Interviewer: The target is a thioredoxin family protein from the Telluria group, and the binder is an antibody Fv with a heavy chain (HC) and a light chain (LC). Which surface does the binder cover? Here are the two sequences, each chain numbered sequentially as shown.
Target: MNDTIETGFGPTFYHDGCSTCLQIADIFGRLMPGLAIVDLSKDAARIAEAEMLGVSVLPCLVADGEVLPVSQHSMLSELAEGAH
Starting binder: VH: DVQLQESGPSLVKPSQTLSLTCSVTGDSITSSAWSWIRKFPGNRLEYMGYVNSEGNAKYNPSLKSRISITRDTSKNQYYLDLNSVTTEDTATYYCANLLLSYWGQGTLVTVSA VL: DIVLTQSPATLSVTPGNSVSLSCRASQSIDERLHWYQQKSHESPRLLIKYASTLLSGIPSRFSGSGSGTDFTLSINSVETEDFGMYFCQQRNNGRVTFGGGTKLEIK

In silico complex, binder last:
Amino acid sequence: MNDTIETGFGPTFYHDGCSTCLQIADIFGRLMPGLAIVDLSKDAARIAEAEMLGVSVLPCLVADGEVLPVSQHSMLSELAEGAH
Amino acid sequence: DVQLQESGPSLVKPSQTLSLTCSVTGDSITSSAWSWIRKFPGNRLEYMGYVNSEGNAKYNPSLKSRISITRDTSKNQYYLDLNSVTTEDTATYYCANLLLSYWGQGTLVTVSA
Amino acid sequence: DIVLTQSPATLSVTPGNSVSLSCRASQSIDERLHWYQQKSHESPRLLIKYASTLLSGIPSRFSGSGSGTDFTLSINSVETEDFGMYFCQQRNNGRVTFGGGTKLEIK
């Protein structure tokens, strides 16, 4: 395993589970085999991880230490408020 | 609410493996990610790494060849193993949640011959 | 890694006076700067997240400001329970670093 900026788990696409996000995730999944796709509406345990990595708007691609918003559909903070 | 408690030896000899346990109560360890942090003499804090909700770990690159963070979901515990310690690893070790809003009490580990 | 430089290293203050503690980042981290207090024999306590958001239960005499590279923790009318260490922390891109700390002590 080699990195100069540790992102943890390779490239990851975070989204809020809406129909638009699911369509975008499907496109990215086909273009990037091995991309981890995380639906934060179904996997709330990973909301803090997304926040730790610097995700603020969803959907968002995190790759090679870069946080790359794909669209400004929703805010991570909206999902996180139920956590406290 | 969430509580964390470190346990393990307070004295470790150079070249041995430092092994610590964090016991988590008030939440399941599979519901979030969990961190290890240490504070050296002189008040310097160093983030060591975390284990996520799926059991995968990420480490501070400065420790990557020596560190392992694992967990046991049946005991609701997670662990730190730091190999090949030297006196420079003497520190107070803390467990915490990923975003560092809940911390354990800390445990001083001295590495000395 | 992003280096956080805290100044001053030690700040002596008479209770009742106000102080400001500085944290400077080696590159822009937007508002992703967090402040911790650690009293003697205690664990760090999160005071402020995202530069200016005060956590529940933290006295209103604490406030934070700044963005980019230059951040300030302010304590209005210091009380005796406020003495101790203060650390800034950032986690941009998942790489967590801490400042070297400011010791707040009684004058």

Designer: It covers a helical stretch of the target from A45 to L53, flanked by the loop at E6 to F9 and the strand residues V62, E66 and V67. This surface mixes apolar residues, such as A48 and M52, with the acids E49 and E51. HC L98 and L99 lie against the helix, HC Y50 and N52 reach F9, and LC Y50 and R91 pair with E51. All the structures and outcomes we discuss are computed, not measured.

Interviewer: Step 1 combines HC L100F in CDR-H3 with LC N93L in CDR-L3. What do the old residues do?

Designer: HC L100 has no steady contact with the target. The side chain of LC N93 hydrogen-bonds to the backbone of target G65. Together, the two mutations are predicted to boost binding, so both carry forward in the reference. HC F100 now rests against target M52, while LC L93 covers G65, E66 and V67 and forms a backbone-to-backbone hydrogen bond with L53. The likely gain is more apolar contact, though the step can't say which mutation matters more.

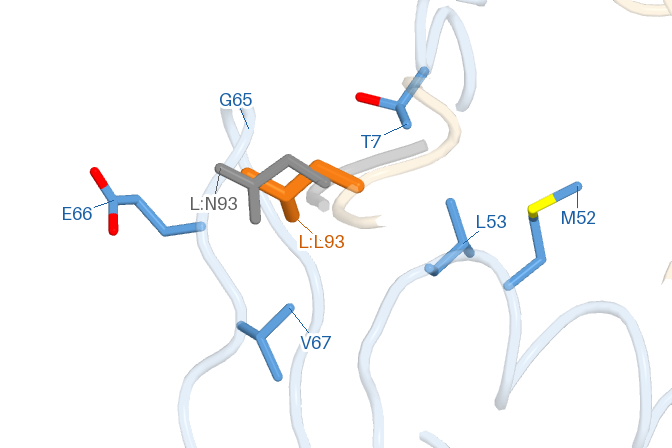
LC N93L, with the old side chain in gray, the new one in orange and target residues M52, L53, G65, E66 and V67 among those in blue. In every panel, a dashed line is a polar contact in that particular model; a bond that most other predictions lack is treated as absent in the text.

Interviewer: Step 2 is a single mutation, LC V96I, also in CDR-L3. What is V96 touching?

Designer: It sits against target M52. With isoleucine there, the modelled interface deteriorates, and the reference keeps valine. I96 still meets M52, but the neighbouring LC R91 loses its own contact with that methionine. Perhaps the larger side chain crowds the spot.

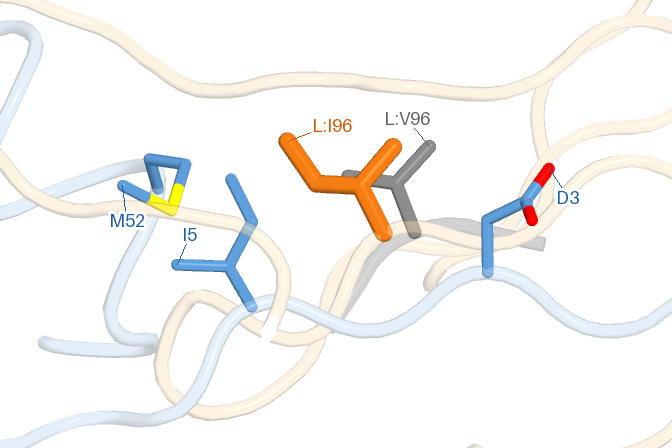
LC V96I beside target residues D3, I5 and M52.

Interviewer: Step 3 makes four mutations: HC S31D, K58L and L98A, plus LC L93N. What is at stake?

Designer: HC S31, in CDR-H1, only grazes target A45. HC K58, in CDR-H2, lies against F9, and HC L98, in CDR-H3, covers A48, E49 and M52. LC L93 has the contacts it gained in step 1. The combination ranks worse and is dropped. The binder shifts in the model: A98 and L58 make only slight contacts, and N93 loses its cover of G65, E66 and V67. Lost apolar contact is a plausible cause, but four mutations at once leave no single culprit.

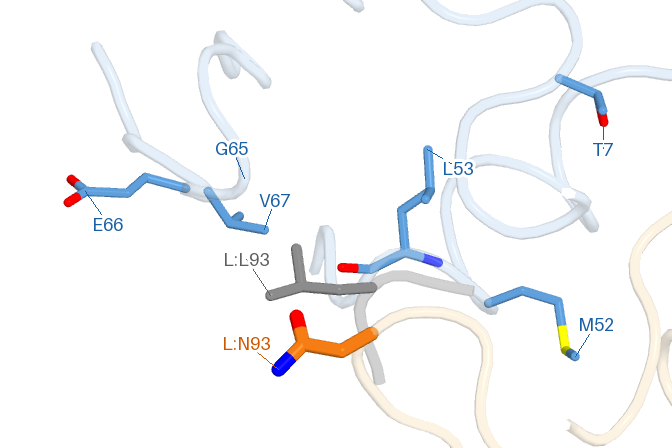
LC L93N near target residues M52, L53, G65, E66 and V67.

Interviewer: Step 4 brings HC Y50R, E54V and L98R together with LC N92V. What do those four positions contribute?

Designer: HC Y50, in CDR-H2, hydrogen-bonds to target E49 and lies against it. HC E54, in the same loop, rests on R46 but sits uncomfortably near the acid D43. HC L98 covers A48, E49 and M52, and LC N92 has only light contact with M52, L53 and G54. Predicted affinity decreases sharply, and the reference stands. The model finds no pose it can trust, so there are no new contacts to interpret. One possibility is that arginine at HC 98 puts a charge against the apolar A48 and M52.

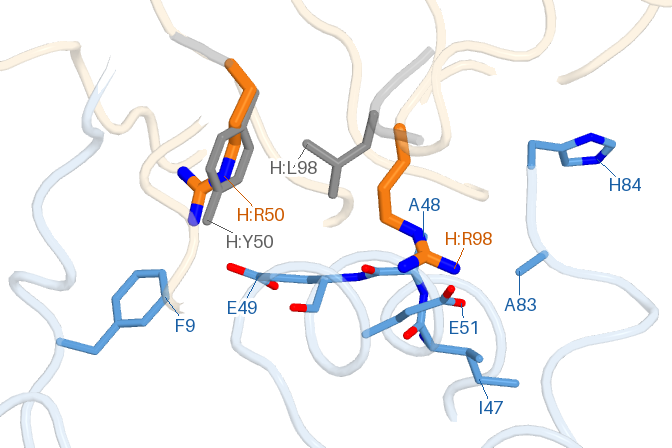
HC L98R and Y50R laid onto the earlier design's pose, near target residues F9, A48, E49 and E51.

Interviewer: Step 5 uses HC S32L and L98R with LC Y50H and L93V. What do the old residues hold?

Designer: HC S32, in CDR-H1, lightly touches target A45 and A48, and HC L98 covers A48, E49 and M52. LC Y50, in CDR-L2, hydrogen-bonds to E51 and lies against it, while LC L93 covers G65, E66 and V67. The set is expected to reduce affinity by a large margin, so none of it is kept. Again the model offers no reliable pose. HC L98R is common to steps 4 and 5, which makes it a suspect, but it is never tested alone.

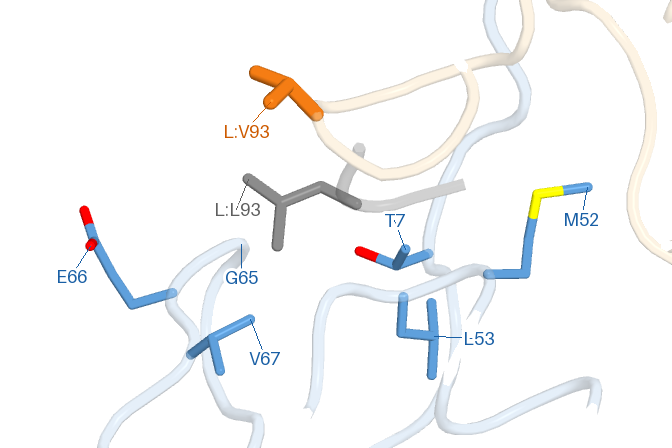
LC L93V laid onto the earlier design's pose, near target residues M52, L53, G65, E66 and V67.

Interviewer: Step 6 pairs HC K58L and L98A with LC N92Q and L93N. Three of those appear in step 3. What happens in this company?

Designer: The old contacts are the same: HC K58 on target F9, HC L98 on the helix, LC N92 lightly on M52, L53 and G54, and LC L93 on G65, E66 and V67. This version also ranks worse than the reference, which is unchanged. The binder shifts, A98 keeps only faint contact with A48 and M52, and Q92 does no more than N92 did. N93 now leans on I5, and HC Y50 loses E49 altogether. Smaller or more polar side chains probably leave apolar surface uncovered, but the shares can't be separated.

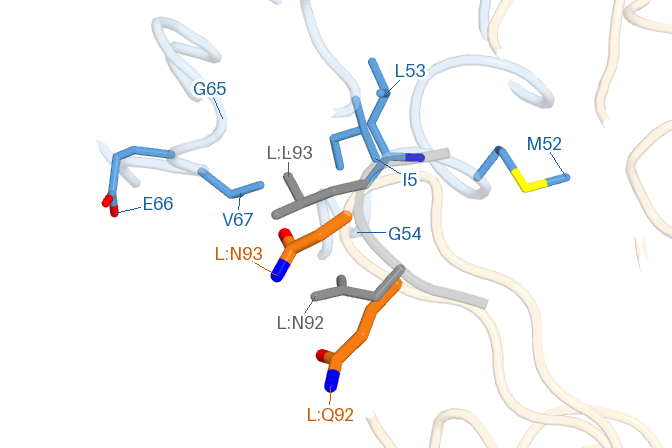
LC L93N and N92Q near target residues I5, M52, L53, G65 and V67.

Interviewer: Step 7 returns to LC 96 with V96N alone. Does a polar side chain suit target M52, which V96 rests against?

Designer: It is predicted to diminish binding, so valine stays. N96 still meets M52, and HC N52 even gains contact with F9, so the contact list alone doesn't explain the loss. A polar amide is probably a poorer partner for methionine than valine is.

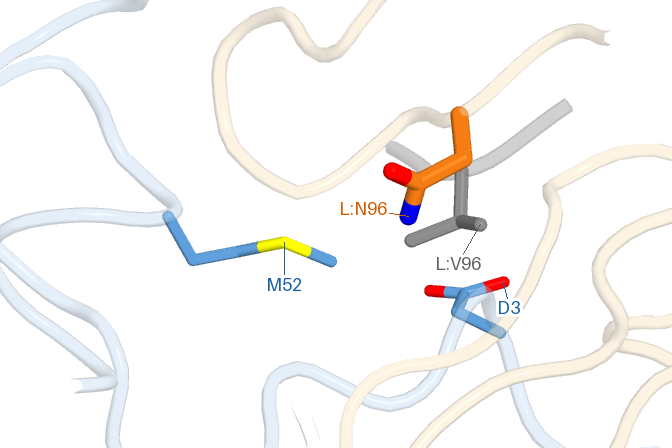
LC V96N beside target residues D3 and M52.

Interviewer: Step 8 is HC L98I, by itself. L98 covers target A48, E49 and M52. What does isoleucine do there?

Designer: Predicted affinity increases, and I98 enters the reference. It touches the same three residues, while LC G94 loses a backbone-to-backbone hydrogen bond with M52. Nothing in the contacts accounts for the improvement.

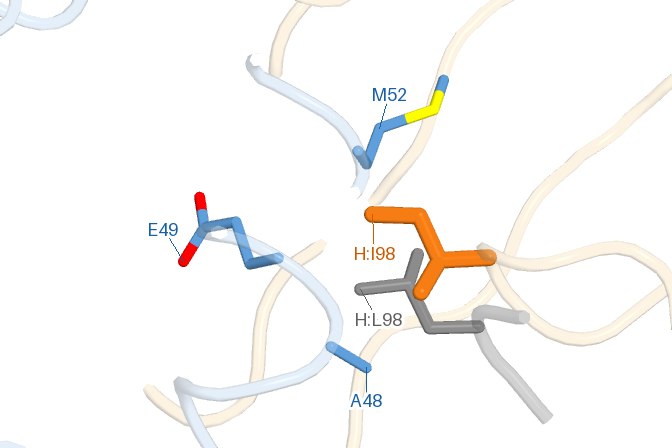
HC L98I against target residues A48, E49 and M52.

Interviewer: Step 9 is another single mutation, HC S53R in CDR-H2. What is S53 doing?

Designer: It is a small residue resting against target A45. Arginine there makes the modelled interface deteriorate badly, and the mutation is discarded. No dependable pose emerges. A long, charged side chain may simply be too big for a place that serine fills.

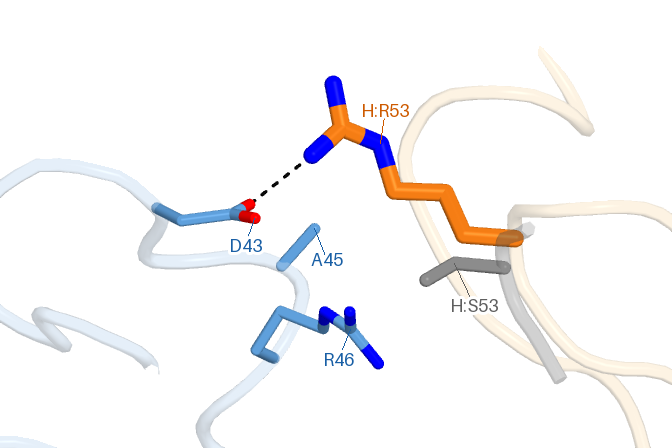
HC S53R near target residues D43, A45 and R46.

Interviewer: Step 10 joins HC Y50H and A57W, both in CDR-H2. What do they replace?

Designer: HC Y50 lies against target F9 and E49 and hydrogen-bonds to E49, whereas HC A57 only brushes T7 and F9. The pair ranks worse, so the reference keeps both old residues. W57 does find contacts: it covers E6, T7 and G8, and its backbone hydrogen-bonds to T7 and G8. H50, however, is left with a faint touch on M52. Losing the tyrosine's hold on E49 may outweigh the tryptophan's gains, though neither mutation is tried alone.

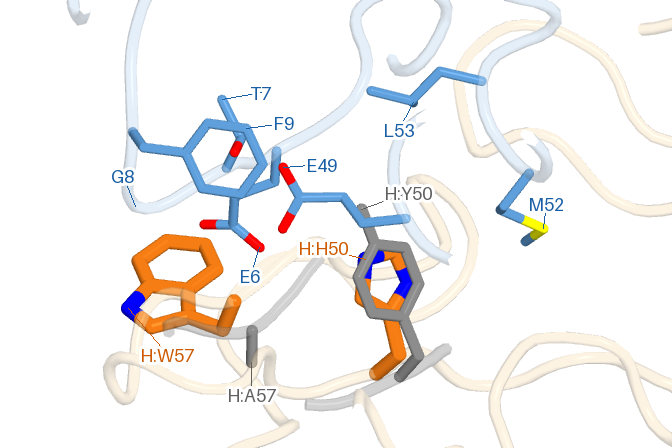
HC A57W and Y50H near target residues E6, T7, G8, F9 and E49.

Interviewer: Step 11 has four mutations: HC D27Q and Y59L, with LC E31Q and N92F. Are these positions in contact?

Designer: Hardly. HC D27 in CDR-H1 and LC E31 in CDR-L1 have no steady contact, HC Y59 in CDR-H2 grazes target E6, and LC N92 lightly touches M52, L53, G54 and V67. The set is expected to enhance affinity, and all four mutations join the reference. F92 now lies firmly against G54 and V67, and LC L93 and G94 each gain a backbone-to-backbone hydrogen bond with M52. The other three new residues change little in direct contact. An aromatic ring on apolar V67 is a plausible source of the gain, but the step doesn't isolate it.

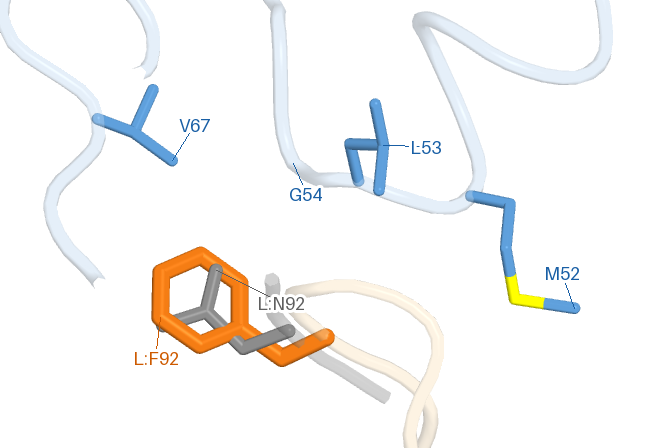
LC N92F near target residues M52, L53, G54 and V67.

Interviewer: Step 12 changes two asparagines in CDR-H2, HC N52V and N56T. What do they hold?

Designer: HC N52 hydrogen-bonds to target E49 and lies against it, and HC N56 rests on F9. Replacing both is predicted to diminish binding severely, so they stay. V52 still touches E49 but without the hydrogen bond, and T56 only skims G8. HC Y50 and I98 also lose E49. Valine's side chain can't hydrogen-bond to that acid, which probably contributes.

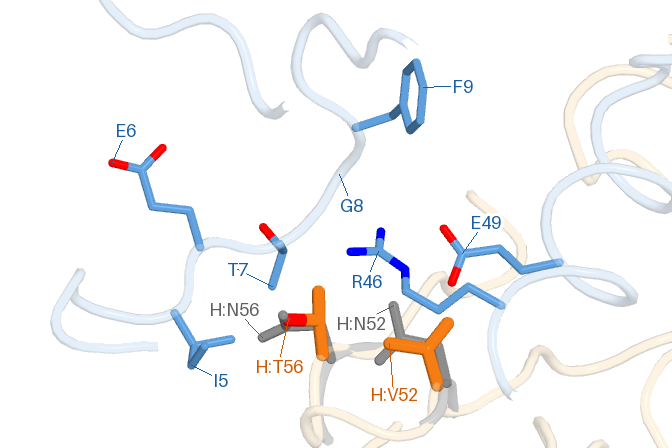
HC N52V and N56T near target residues G8, F9, R46 and E49.

Interviewer: Step 13 is HC I98L, undoing step 8 in the newer reference. Does the preference hold, with I98 covering target A48, E49 and M52?

Designer: It does: leucine ranks worse, and I98 remains. L98 meets the same three residues, so the contacts are again silent on the reason. Still, two single mutations in different backgrounds agree.

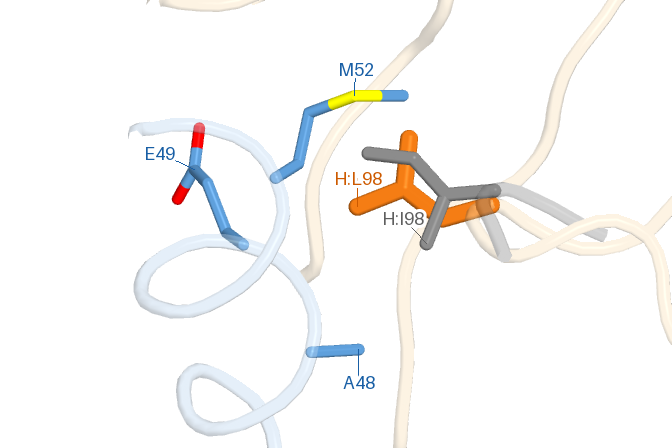
HC I98L against target residues A48, E49 and M52.

Interviewer: Step 14 takes HC Y50F, E54D and L99I with LC R91S. What do the old side chains offer?

Designer: HC Y50 contacts target F9 and E49 and hydrogen-bonds to E49. HC E54 sits near D43, an acid beside an acid. HC L99, in CDR-H3, covers A48, E51 and M52, and LC R91, in CDR-L3, forms a salt bridge with E51 and touches M52. Predicted affinity decreases by a wide margin, and the reference is unchanged. The binder shifts: F50 meets F9 and M52 but not E49, I99 moves to H84, and S91 keeps only M52. D54 gains a salt bridge with R46, yet the set still fares badly. Losing polar and charged partners for E49 and E51 is a likely factor, with the shares unresolved.

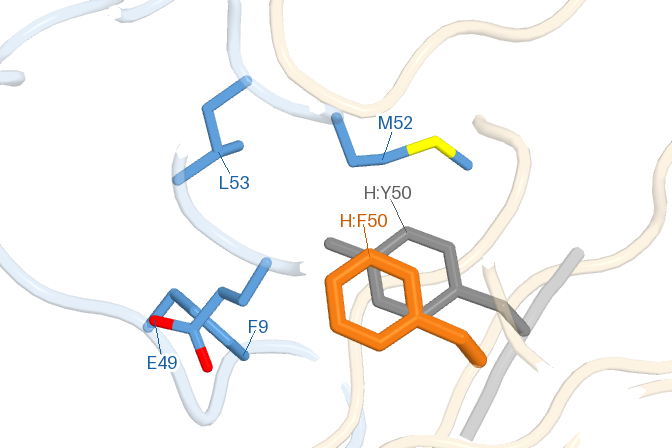
HC Y50F near target residues F9, E49, M52 and L53.

Interviewer: Step 15 puts arginine at position 50 of both chains, HC Y50R and LC Y50R. With target acids nearby, does positive charge help?

Designer: The tyrosines already use those acids: HC Y50 hydrogen-bonds to E49 and also touches F9, while LC Y50 hydrogen-bonds to E51. The double mutation ranks far worse and is rejected. The model settles on no credible pose, so the cause can't be read from contacts. Perhaps charge alone doesn't replace what an aromatic ring provides here.

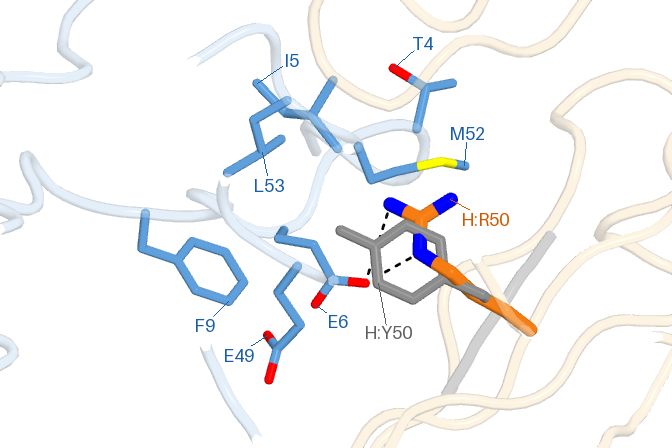
HC Y50R near target residues E6, F9, E49, M52 and L53.

Interviewer: Which design stands at the end?

Designer: The one from step 11, carrying HC D27Q, Y59L, L98I and L100F with LC E31Q, N92F and N93L. It is predicted to bind far better than the start.
Final binder: VH: DVQLQESGPSLVKPSQTLSLTCSVTGQSITSSAWSWIRKFPGNRLEYMGYVNSEGNAKLNPSLKSRISITRDTSKNQYYLDLNSVTTEDTATYYCANILFSYWGQGTLVTVSA VL: DIVLTQSPATLSVTPGNSVSLSCRASQSIDQRLHWYQQKSHESPRLLIKYASTLLSGIPSRFSGSGSGTDFTLSINSVETEDFGMYFCQQRFLGRVTFGGGTKLEIK

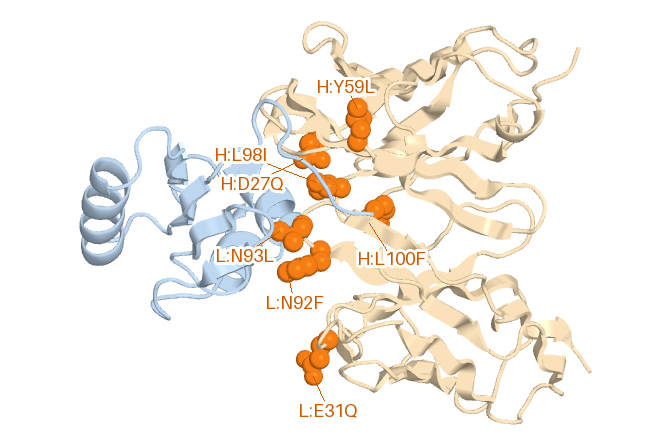
The whole final complex, with the target in pale blue, the binder in pale orange and the side chains that differ from the start as orange spheres.

Interviewer: So what does this target want from a binder?

Designer: The predictions favor apolar side chains around target M52 and V67. At HC 98, isoleucine beats leucine in both direct comparisons, while alanine and arginine appear only in losing combinations. At LC 96, valine beats both isoleucine and asparagine. HC F100, LC L93 and LC F92 arrive in winning combinations, so their individual shares are uncertain.

The acids want partners that fit. HC Y50 and N52 serve E49, LC Y50 and R91 serve E51, and HC K58 is modelled in a salt bridge with E6. Every replacement tried at these positions lands in a losing step, though always alongside other mutations.

What should be avoided? Arginine at HC 53, where the small serine suits A45, is the clearest case because it is tested alone. Arginine at HC 50 or HC 98 is also suspect, but less certainly. Positive charge near an acid isn't enough: the predictions favor it where it fits, as at LC R91, and not as a substitute for the tyrosines.